The starting design is a minibinder of 77 residues, folded into three helices that all reach its target, a GIY-YIG nuclease family protein from Rhizobium. Everything said here about structure and binding comes from computed predictions, not measurements.

Starting binder: MLTKEERIKRIRERMAPVIKEAQIIMDAWEKLGLPANEIFKPAGDEDTEVNILQRKYRDVNKRMKKLTKELEKVYAE

Target: MKVVGPETYKIVEAKTGFKVANLDGTERLGKLATSTMPKVYVVSLGGWPVYVGATKQRLRTRIGMKPLEGSGYYGYQFKDDGRGLTLCVWAHADAENRNHLDMETVEAELVFLIRRAGQWPLFQTEIHFHPSHEYHREVAKQMFDSYSRRSL

Folding the sequences together gives this model.
Amino acid sequence: MKVVGPETYKIVEAKTGFKVANLDGTERLGKLATSTMPKVYVVSLGGWPVYVGATKQRLRTRIGMKPLEGSGYYGYQFKDDGRGLTLCVWAHADAENRNHLDMETVEAELVFLIRRAGQWPLFQTEIHFHPSHEYHREVAKQMFDSYSRRSL
Amino acid sequence: MLTKEERIKRIRERMAPVIKEAQIIMDAWEKLGLPANEIFKPAGDEDTEVNILQRKYRDVNKRMKKLTKELEKVYAE
């Protein structure tokens, strides 16, 4: 399987919740953020991963959803206090075998790598598992190595 | 009385040894050569090494969940 990315955005507070913007503050988002391709994304606060998710929704829709109480994603609890709230995204690039379960599998592999590195995503929700193939693990490693994060 | 920032720092300090425990469990899991995401699977009843590691991981995750809930309460104040 192949993925495209990462694309990096920021999450900003708005009157009605959160919205996604480009790093320069403009709101015309790139192709990955506006697509319905299966995606994996990492939300980071001050460079620390706080949430890993998978979605087929446009990112503006997914990030703008009000999180349920007790979920690991508490969007309204993210405050713009100057530390920076960022969003890094990859999309499934294999148009002939585009399987959303591939991205849920990669999501779980990425969570394992982040947690094994000691960077426990504080707001992480439940992790669904699926049978994992070597190509899922390879893609998760690429994602893990390719996004900007603070070290311990 | 502790500040909000000091209370957050104390909770993170309590998380650190739990995270180190989790890293030991995940290192042992990788030595088995199993898919990494299967550590998240519910453990069976038998005391196989796989089931023991899965139970230990679940316990660590439960403890981290409690600490995360404490952190959420501080942020909500």

The binder's first helix runs along the target's Phe112, Arg115, Arg116, Gly118 and Trp120. Its short second helix and the following loop meet the target's Glu109, Phe112 and the stretch from Ile127 to His130. Its third helix passes the target's Trp120, Leu122 and Phe123. Each step makes substitutions in the current lead, the best design so far, and is compared with it.

What does N37R+E72K do to the starting design? Predicted binding stays about the same. The binder's Arg37 keeps Asn37's contact with the target's Glu109 and reaches farther, along the loop from Phe129 to Ser132, adding a backbone hydrogen bond. The binder's Lys72 keeps the target's Phe123 but leaves Tyr74. A wider footprint brings no net benefit, and the start remains the current lead.

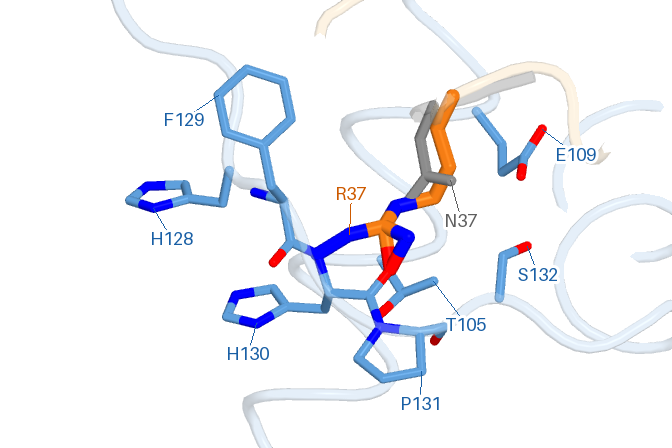
N37R beside the target's Glu109 and Phe129 to Ser132, with the old side chain gray, the new one orange and target residues blue. Throughout, dashed lines are the polar contacts of just the one model drawn; the description keeps to bonds found in a majority of the models.

How does M26K+Y75D fare? It brings a large predicted loss, and the binder can no longer be placed reliably. The binder's Met26 lies against the target's Phe112, Arg115 and Arg116, whereas its Tyr75 only grazes Lys79 and Arg83. A positive lysine beside two arginines is the likelier culprit, though the pair leaves this unproven.

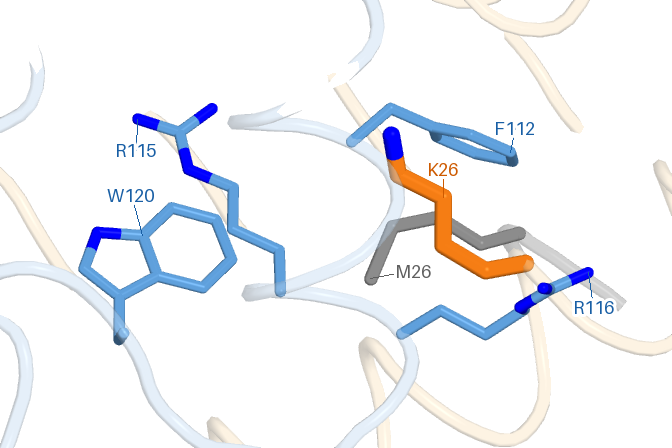
M26K with the target's Phe112, Arg115, Arg116 and Trp120.

What follows from I19A+V60F? The design is predicted to bind far more weakly, with no dependable binding geometry. The binder's Ile19 covers the target's Gly118 and Trp120, and its Val60 sits at the edge of that tryptophan. Alanine may leave a hollow, phenylalanine may crowd the ring, or both.

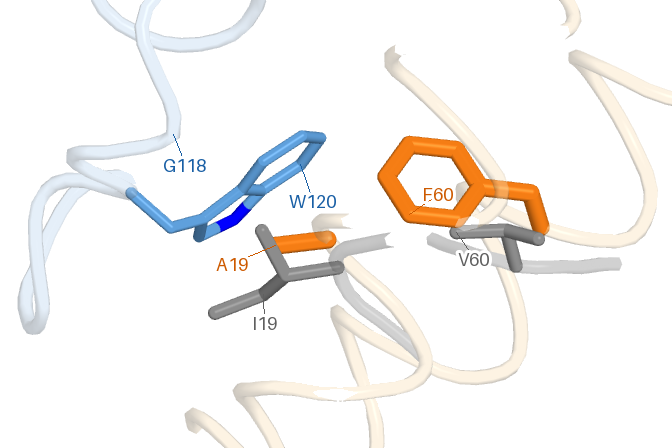
I19A+V60F near the target's Gly118 and Trp120.

What about N37K+F40W? The predicted loss is large, and no convincing complex forms. In the current lead, the binder's Asn37 hydrogen bonds to the backbone of the target's His130, while Phe40 nestles among the target's Ala108, Phe112 and Ile127. Since a long, positive arginine was accommodated at 37, suspicion falls on tryptophan being too bulky for Phe40's niche.

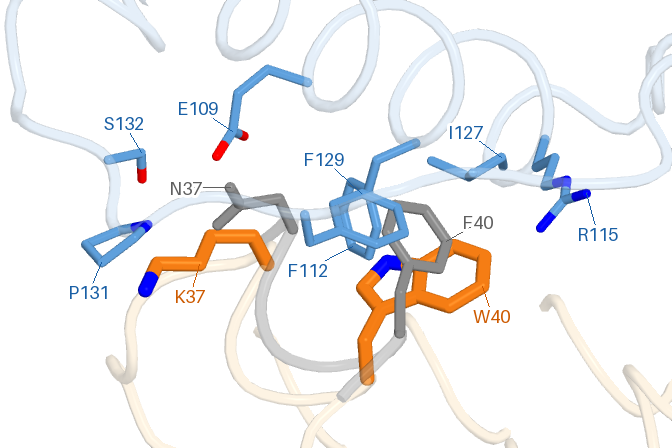
N37K+F40W among the target's Glu109, Phe112, Ile127 and Phe129.

Does Y57F+N61D shift the balance? There is little predicted change. Without its hydroxyl, binder residue 57 loses a hydrogen bond to the target's Arg115 but still touches Trp120. Binder residue 61, previously on the fringe, now forms a salt bridge with that arginine and also contacts Trp120. One polar partner may simply replace another.

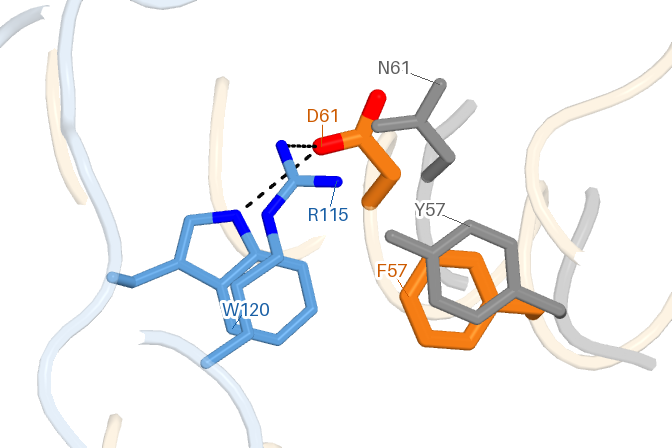
Y57F+N61D beside the target's Arg115 and Trp120.

Where does V60A+E72D lead? It is predicted to bind more weakly. The binder's Ala60 gives up valine's light touch on the target's Trp120. Its Asp72, shorter than the glutamate that rested against the target's Tyr74 and Phe123, only brushes Gln77 and Phe123. Both substitutions withdraw from aromatic surfaces, and their shares of the loss cannot be separated.

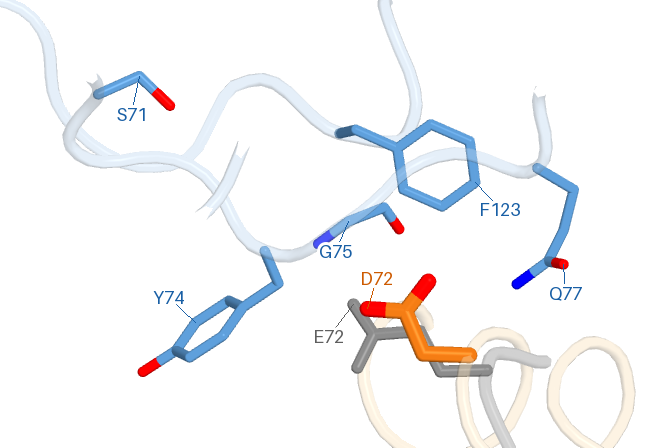
E72D near the target's Tyr74, Gln77 and Phe123.

What is the effect of I39P+N61F? Predicted binding weakens sharply. The binder's Pro39 hardly reaches the target's Phe112, which Ile39 covered, and Phe61 finds the target's Glu126. Nearby, the binder's Trp29 leaves Phe112, Phe40 trades the target's Ile127 for Phe129, and Lys41 loses Phe129. Proline lacks the backbone NH used in helical hydrogen bonding, so a distorted second helix could explain this rearrangement.

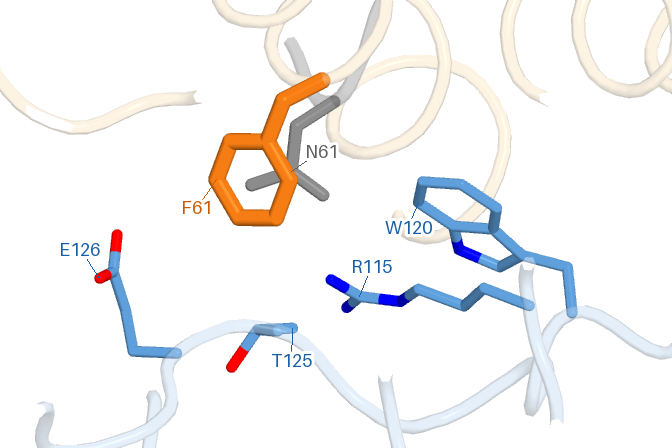
N61F with the target's Arg115, Trp120 and Glu126.

How does the design respond to M26K+F40I? The result is a large predicted loss, with the binder's position left uncertain. Both original binder side chains touch the target's Phe112. Lysine again puts positive charge by the target's Arg115 and Arg116, while isoleucine may underfill the space beside Ala108 and Ile127. Two poor results cast doubt on Lys26, although it is never alone.

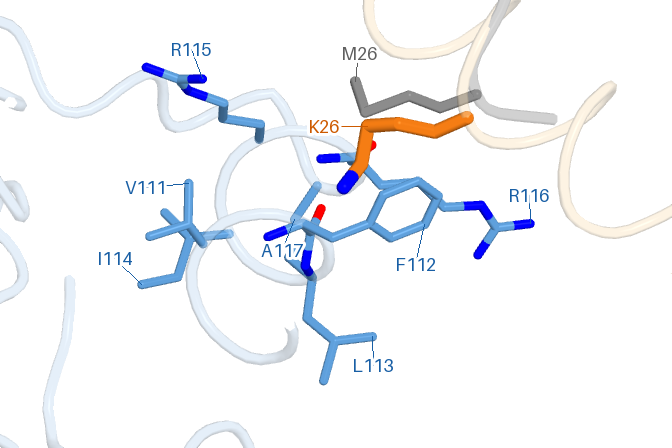
M26K, laid onto the earlier design's pose, near the target's Phe112, Arg115 and Arg116.

What comes of A22Y+A36F? Much weaker binding is predicted, without a trustworthy arrangement of the two chains. The binder's Ala22 sits against the target's Trp120, and Ala36 against the target's Phe112. Where a methyl group already reaches the target, an aromatic ring probably has too little room.

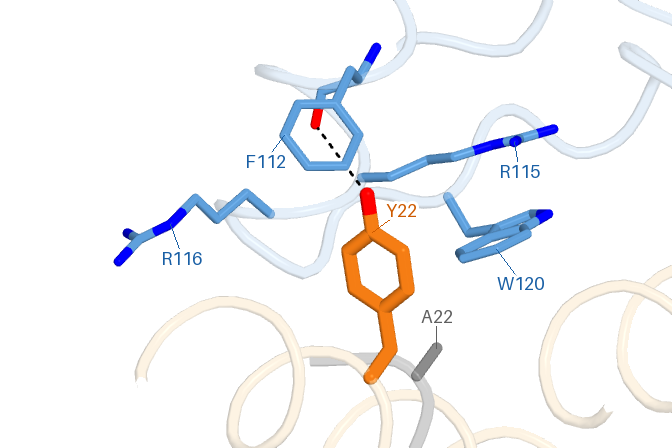
A22Y beside the target's Phe112, Arg115, Arg116 and Trp120.

And A22K+E30R? This pair is predicted to bind far more weakly and finds no settled position. The binder's Glu30 touches the target's Phe112 and forms a salt bridge with Arg116, an attraction that arginine would turn into repulsion. Lysine at binder position 22 would also force a long, charged chain against the target's Trp120. Either could account for the loss.

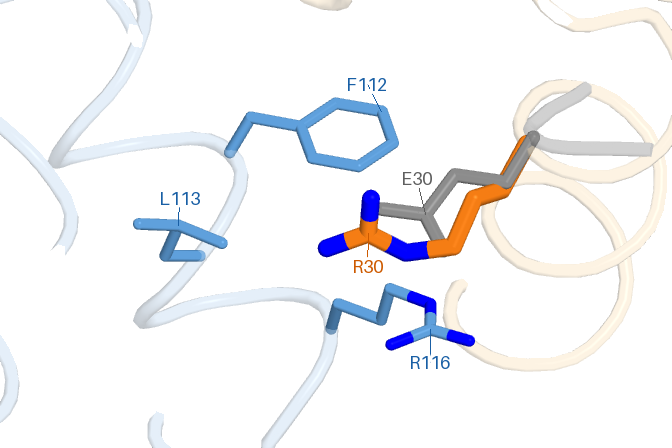
E30R, laid onto the earlier design's pose, near the target's Phe112, Leu113 and Arg116.

What happens with Q23E+P35L? The outcome is a predicted loss. The binder's Gln23 hydrogen bonds to the backbone of the target's Arg116 and lies over Gly118; glutamate drops the bond and scarcely meets the glycine. The binder's Leu35 retains only a faint contact with the target's Arg137, and Trp29 slips off the target's Phe112. Poorer cover of Gly118 or an altered loop without proline may be responsible.

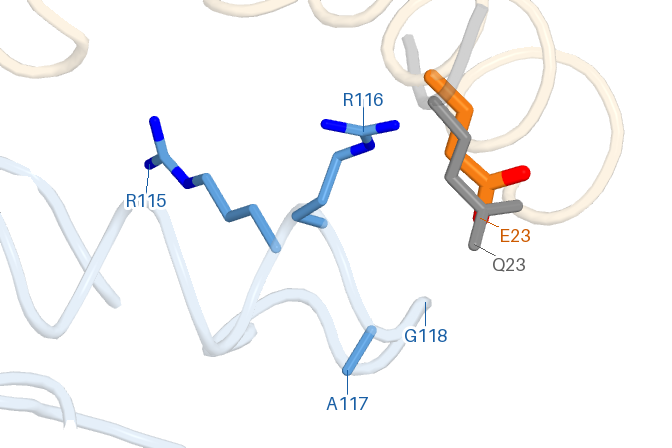
Q23E beside the target's Arg115, Arg116, Ala117 and Gly118.

How does Q23M+A36G compare? It is predicted to bind more tightly and becomes the current lead. The binder's Met23 still covers the target's Gly118 but makes no hydrogen bond to Arg116, so that bond appears dispensable. Gly36 gives up alanine's contact with the target's Phe112, and the backbones of binder residues 36 and 37 now both hydrogen bond to the target's Glu109. Removing the methyl group may let the start of the second helix approach this acid, though the gain belongs to the pair.

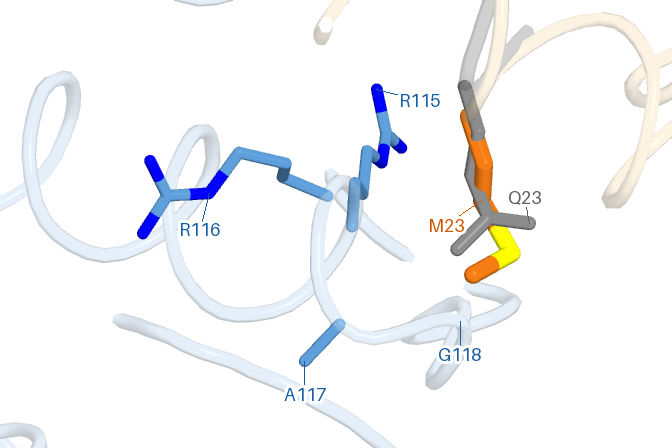
Q23M beside the target's Arg115, Arg116, Ala117 and Gly118.

What does M15Y+I19F do to this new lead? Predicted binding is essentially unchanged. The binder's Tyr15 takes over methionine's contact with the target's Leu122, and Phe19 covers the target's Gly118 and Trp120 as isoleucine did. These positions seem to have room for rings, which reach no new partners.

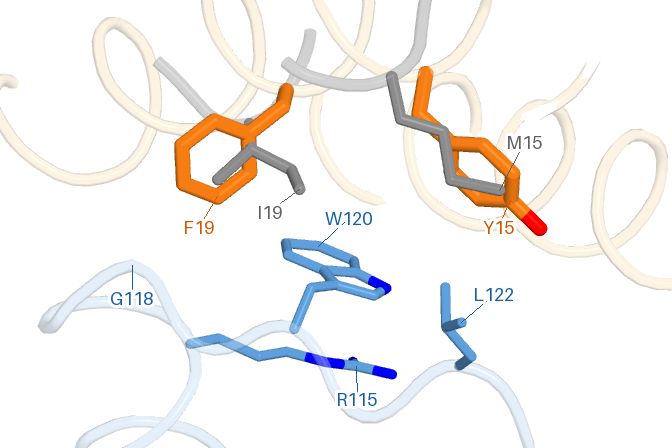
M15Y+I19F with the target's Gly118, Trp120 and Leu122.

Does M23Q+M26E make a difference? The prediction is about level, so the current lead keeps both methionines. The binder's Gln23 recovers its hydrogen bond to the backbone of the target's Arg116. Glu26 preserves methionine's contacts with the target's Phe112, Arg115 and Arg116 and adds its own bond to that backbone. Tolerance of glutamate here suggests that the trouble with lysine is the sign of its charge.

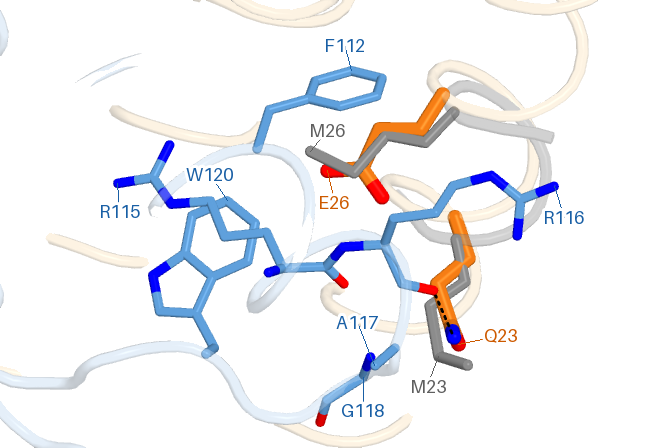
M23Q+M26E along the target's Phe112, Arg115, Arg116 and Gly118.

What is the result of Y57L+E72D? Neither a gain nor a loss is predicted. The binder's Leu57 stays on the target's Trp120 without tyrosine's hydrogen bond to Arg115, and Asp72 draws back from the target's Phe123. Neither lost interaction looks essential. Because Asp72 is tolerated here, its earlier loss may owe more to V60A, although the lead has changed since then.

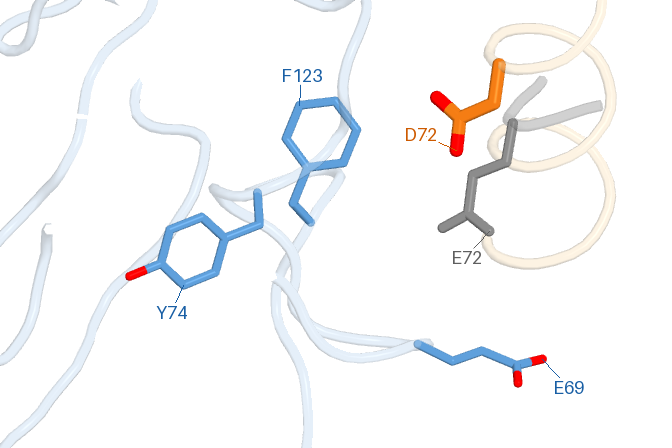
E72D near the target's Glu69, Tyr74 and Phe123.

How does K41W+E72M turn out? It gives a predicted gain and takes over as the current lead. Where the binder's Lys41 touched only the target's Phe129, tryptophan spreads across Phe129, His130 and Pro131. The binder's Met72 keeps the target's Phe123 and adds Phe78, while Asn37 gains a hydrogen bond to the target's Ser132. Both substitutions replace a charged side chain with a hydrophobic one against rings, plausibly burying more nonpolar surface at either end of the interface.

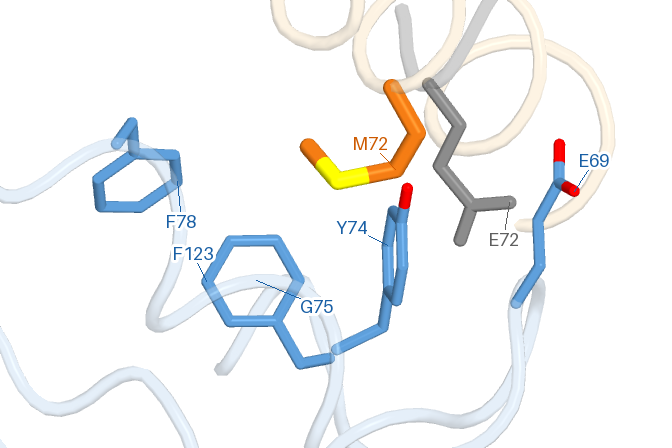
E72M among the target's Tyr74, Phe78 and Phe123.

What does R12K+D27E bring? Predicted binding holds roughly steady. The binder's Lys12, like arginine before it, leaves a positive charge near the target's Arg83. The binder's Glu27 touches the target's Arg116 but loses aspartate's salt bridge. Both charges are conserved, which may be why so little changes.

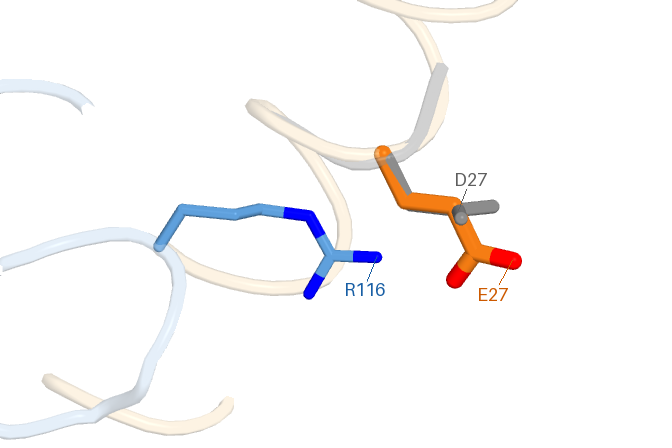
D27E beside the target's Arg116.

Does Y75M+A76V alter the picture? It is predicted to bind about as well as the current lead. The binder's Tyr75 rests against the target's Phe78, whereas Met75 has no lasting partner, and binder position 76 has none with either side chain. The tip of the third helix appears to contribute little.

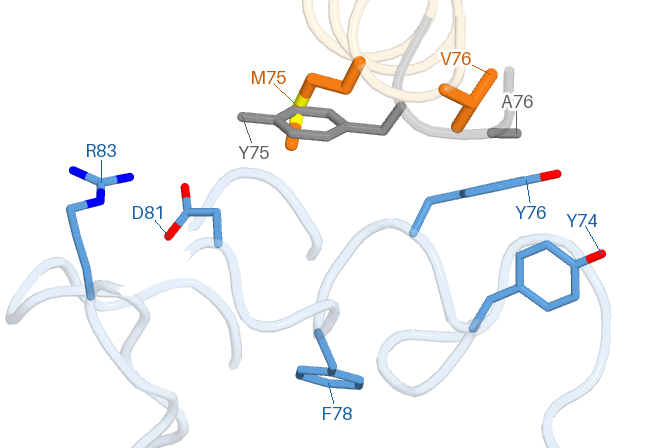
Y75M+A76V near the target's Tyr74, Phe78 and Arg83.

What about G36S+W41K? Weaker binding is predicted, and the current lead stands. The binder's Ser36 touches the target's Phe112 but loses glycine's backbone hydrogen bond to Glu109. Back at lysine, binder residue 41 keeps the target's Phe129 and lets go of His130 and Pro131. This fits a role for Gly36, Trp41 or both, without distinguishing them.

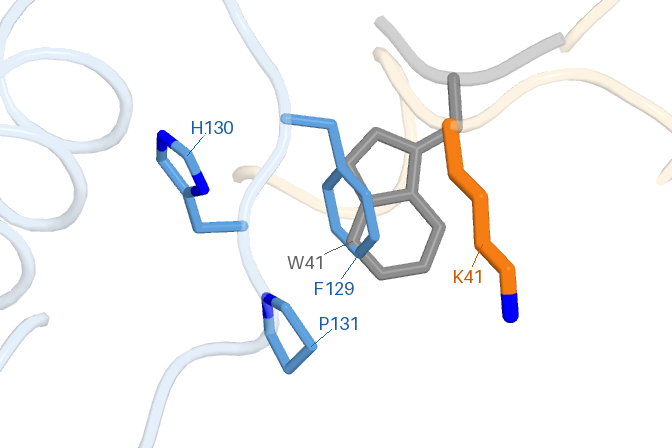
W41K beside the target's Phe129, His130 and Pro131.

The best design overall carries Q23M+A36G+K41W+E72M. It is predicted to bind far more tightly than the start, and its modelled interface is a confident one.

Final binder: MLTKEERIKRIRERMAPVIKEAMIIMDAWEKLGLPGNEIFWPAGDEDTEVNILQRKYRDVNKRMKKLTKELMKVYAE

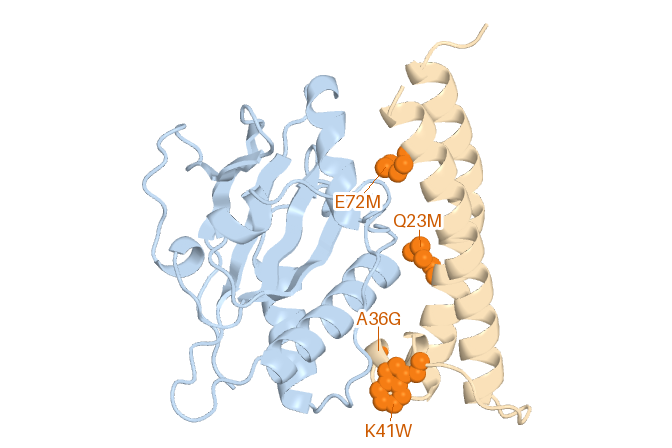
The whole final complex, with the target pale blue, the binder pale orange and the side chains that differ from the start as orange spheres.

What, then, does this target want from a binder? The predictions favor a close-fitting hydrophobic core around the target's Phe112 and Trp120. On the binder, that means Met26, Trp29, Ile39 and Phe40 against the first ring, and Ile19, Ala22, Tyr57 and Met64 against the second. Position 22 seems to need a small side chain, while 19 accepts phenylalanine and 57 accepts phenylalanine or leucine. Methionine or glutamine at 23 covers the target's Gly118.

Near the target's Arg115 and Arg116, the predictions favor neutral or acidic binder residues, such as methionine or glutamate at 26 and the acids at 27 and 30. They also favor glycine at 36, where the binder's backbone meets the target's Glu109, with Asn37 hydrogen bonding to the target's His130 and Ser132. At the edges, the preferred design lays Trp41 across the target's Phe129 to Pro131 and Met72 against Phe78 and Phe123.

The predictions argue against positive charge at binder positions 26 and 30, bulk at 22 and 36, proline at 39, reshaping Phe40, and shrinking side chains around the target's Trp120 to alanine. Since every substitution comes with a partner, each of these preferences remains an inference from pairs.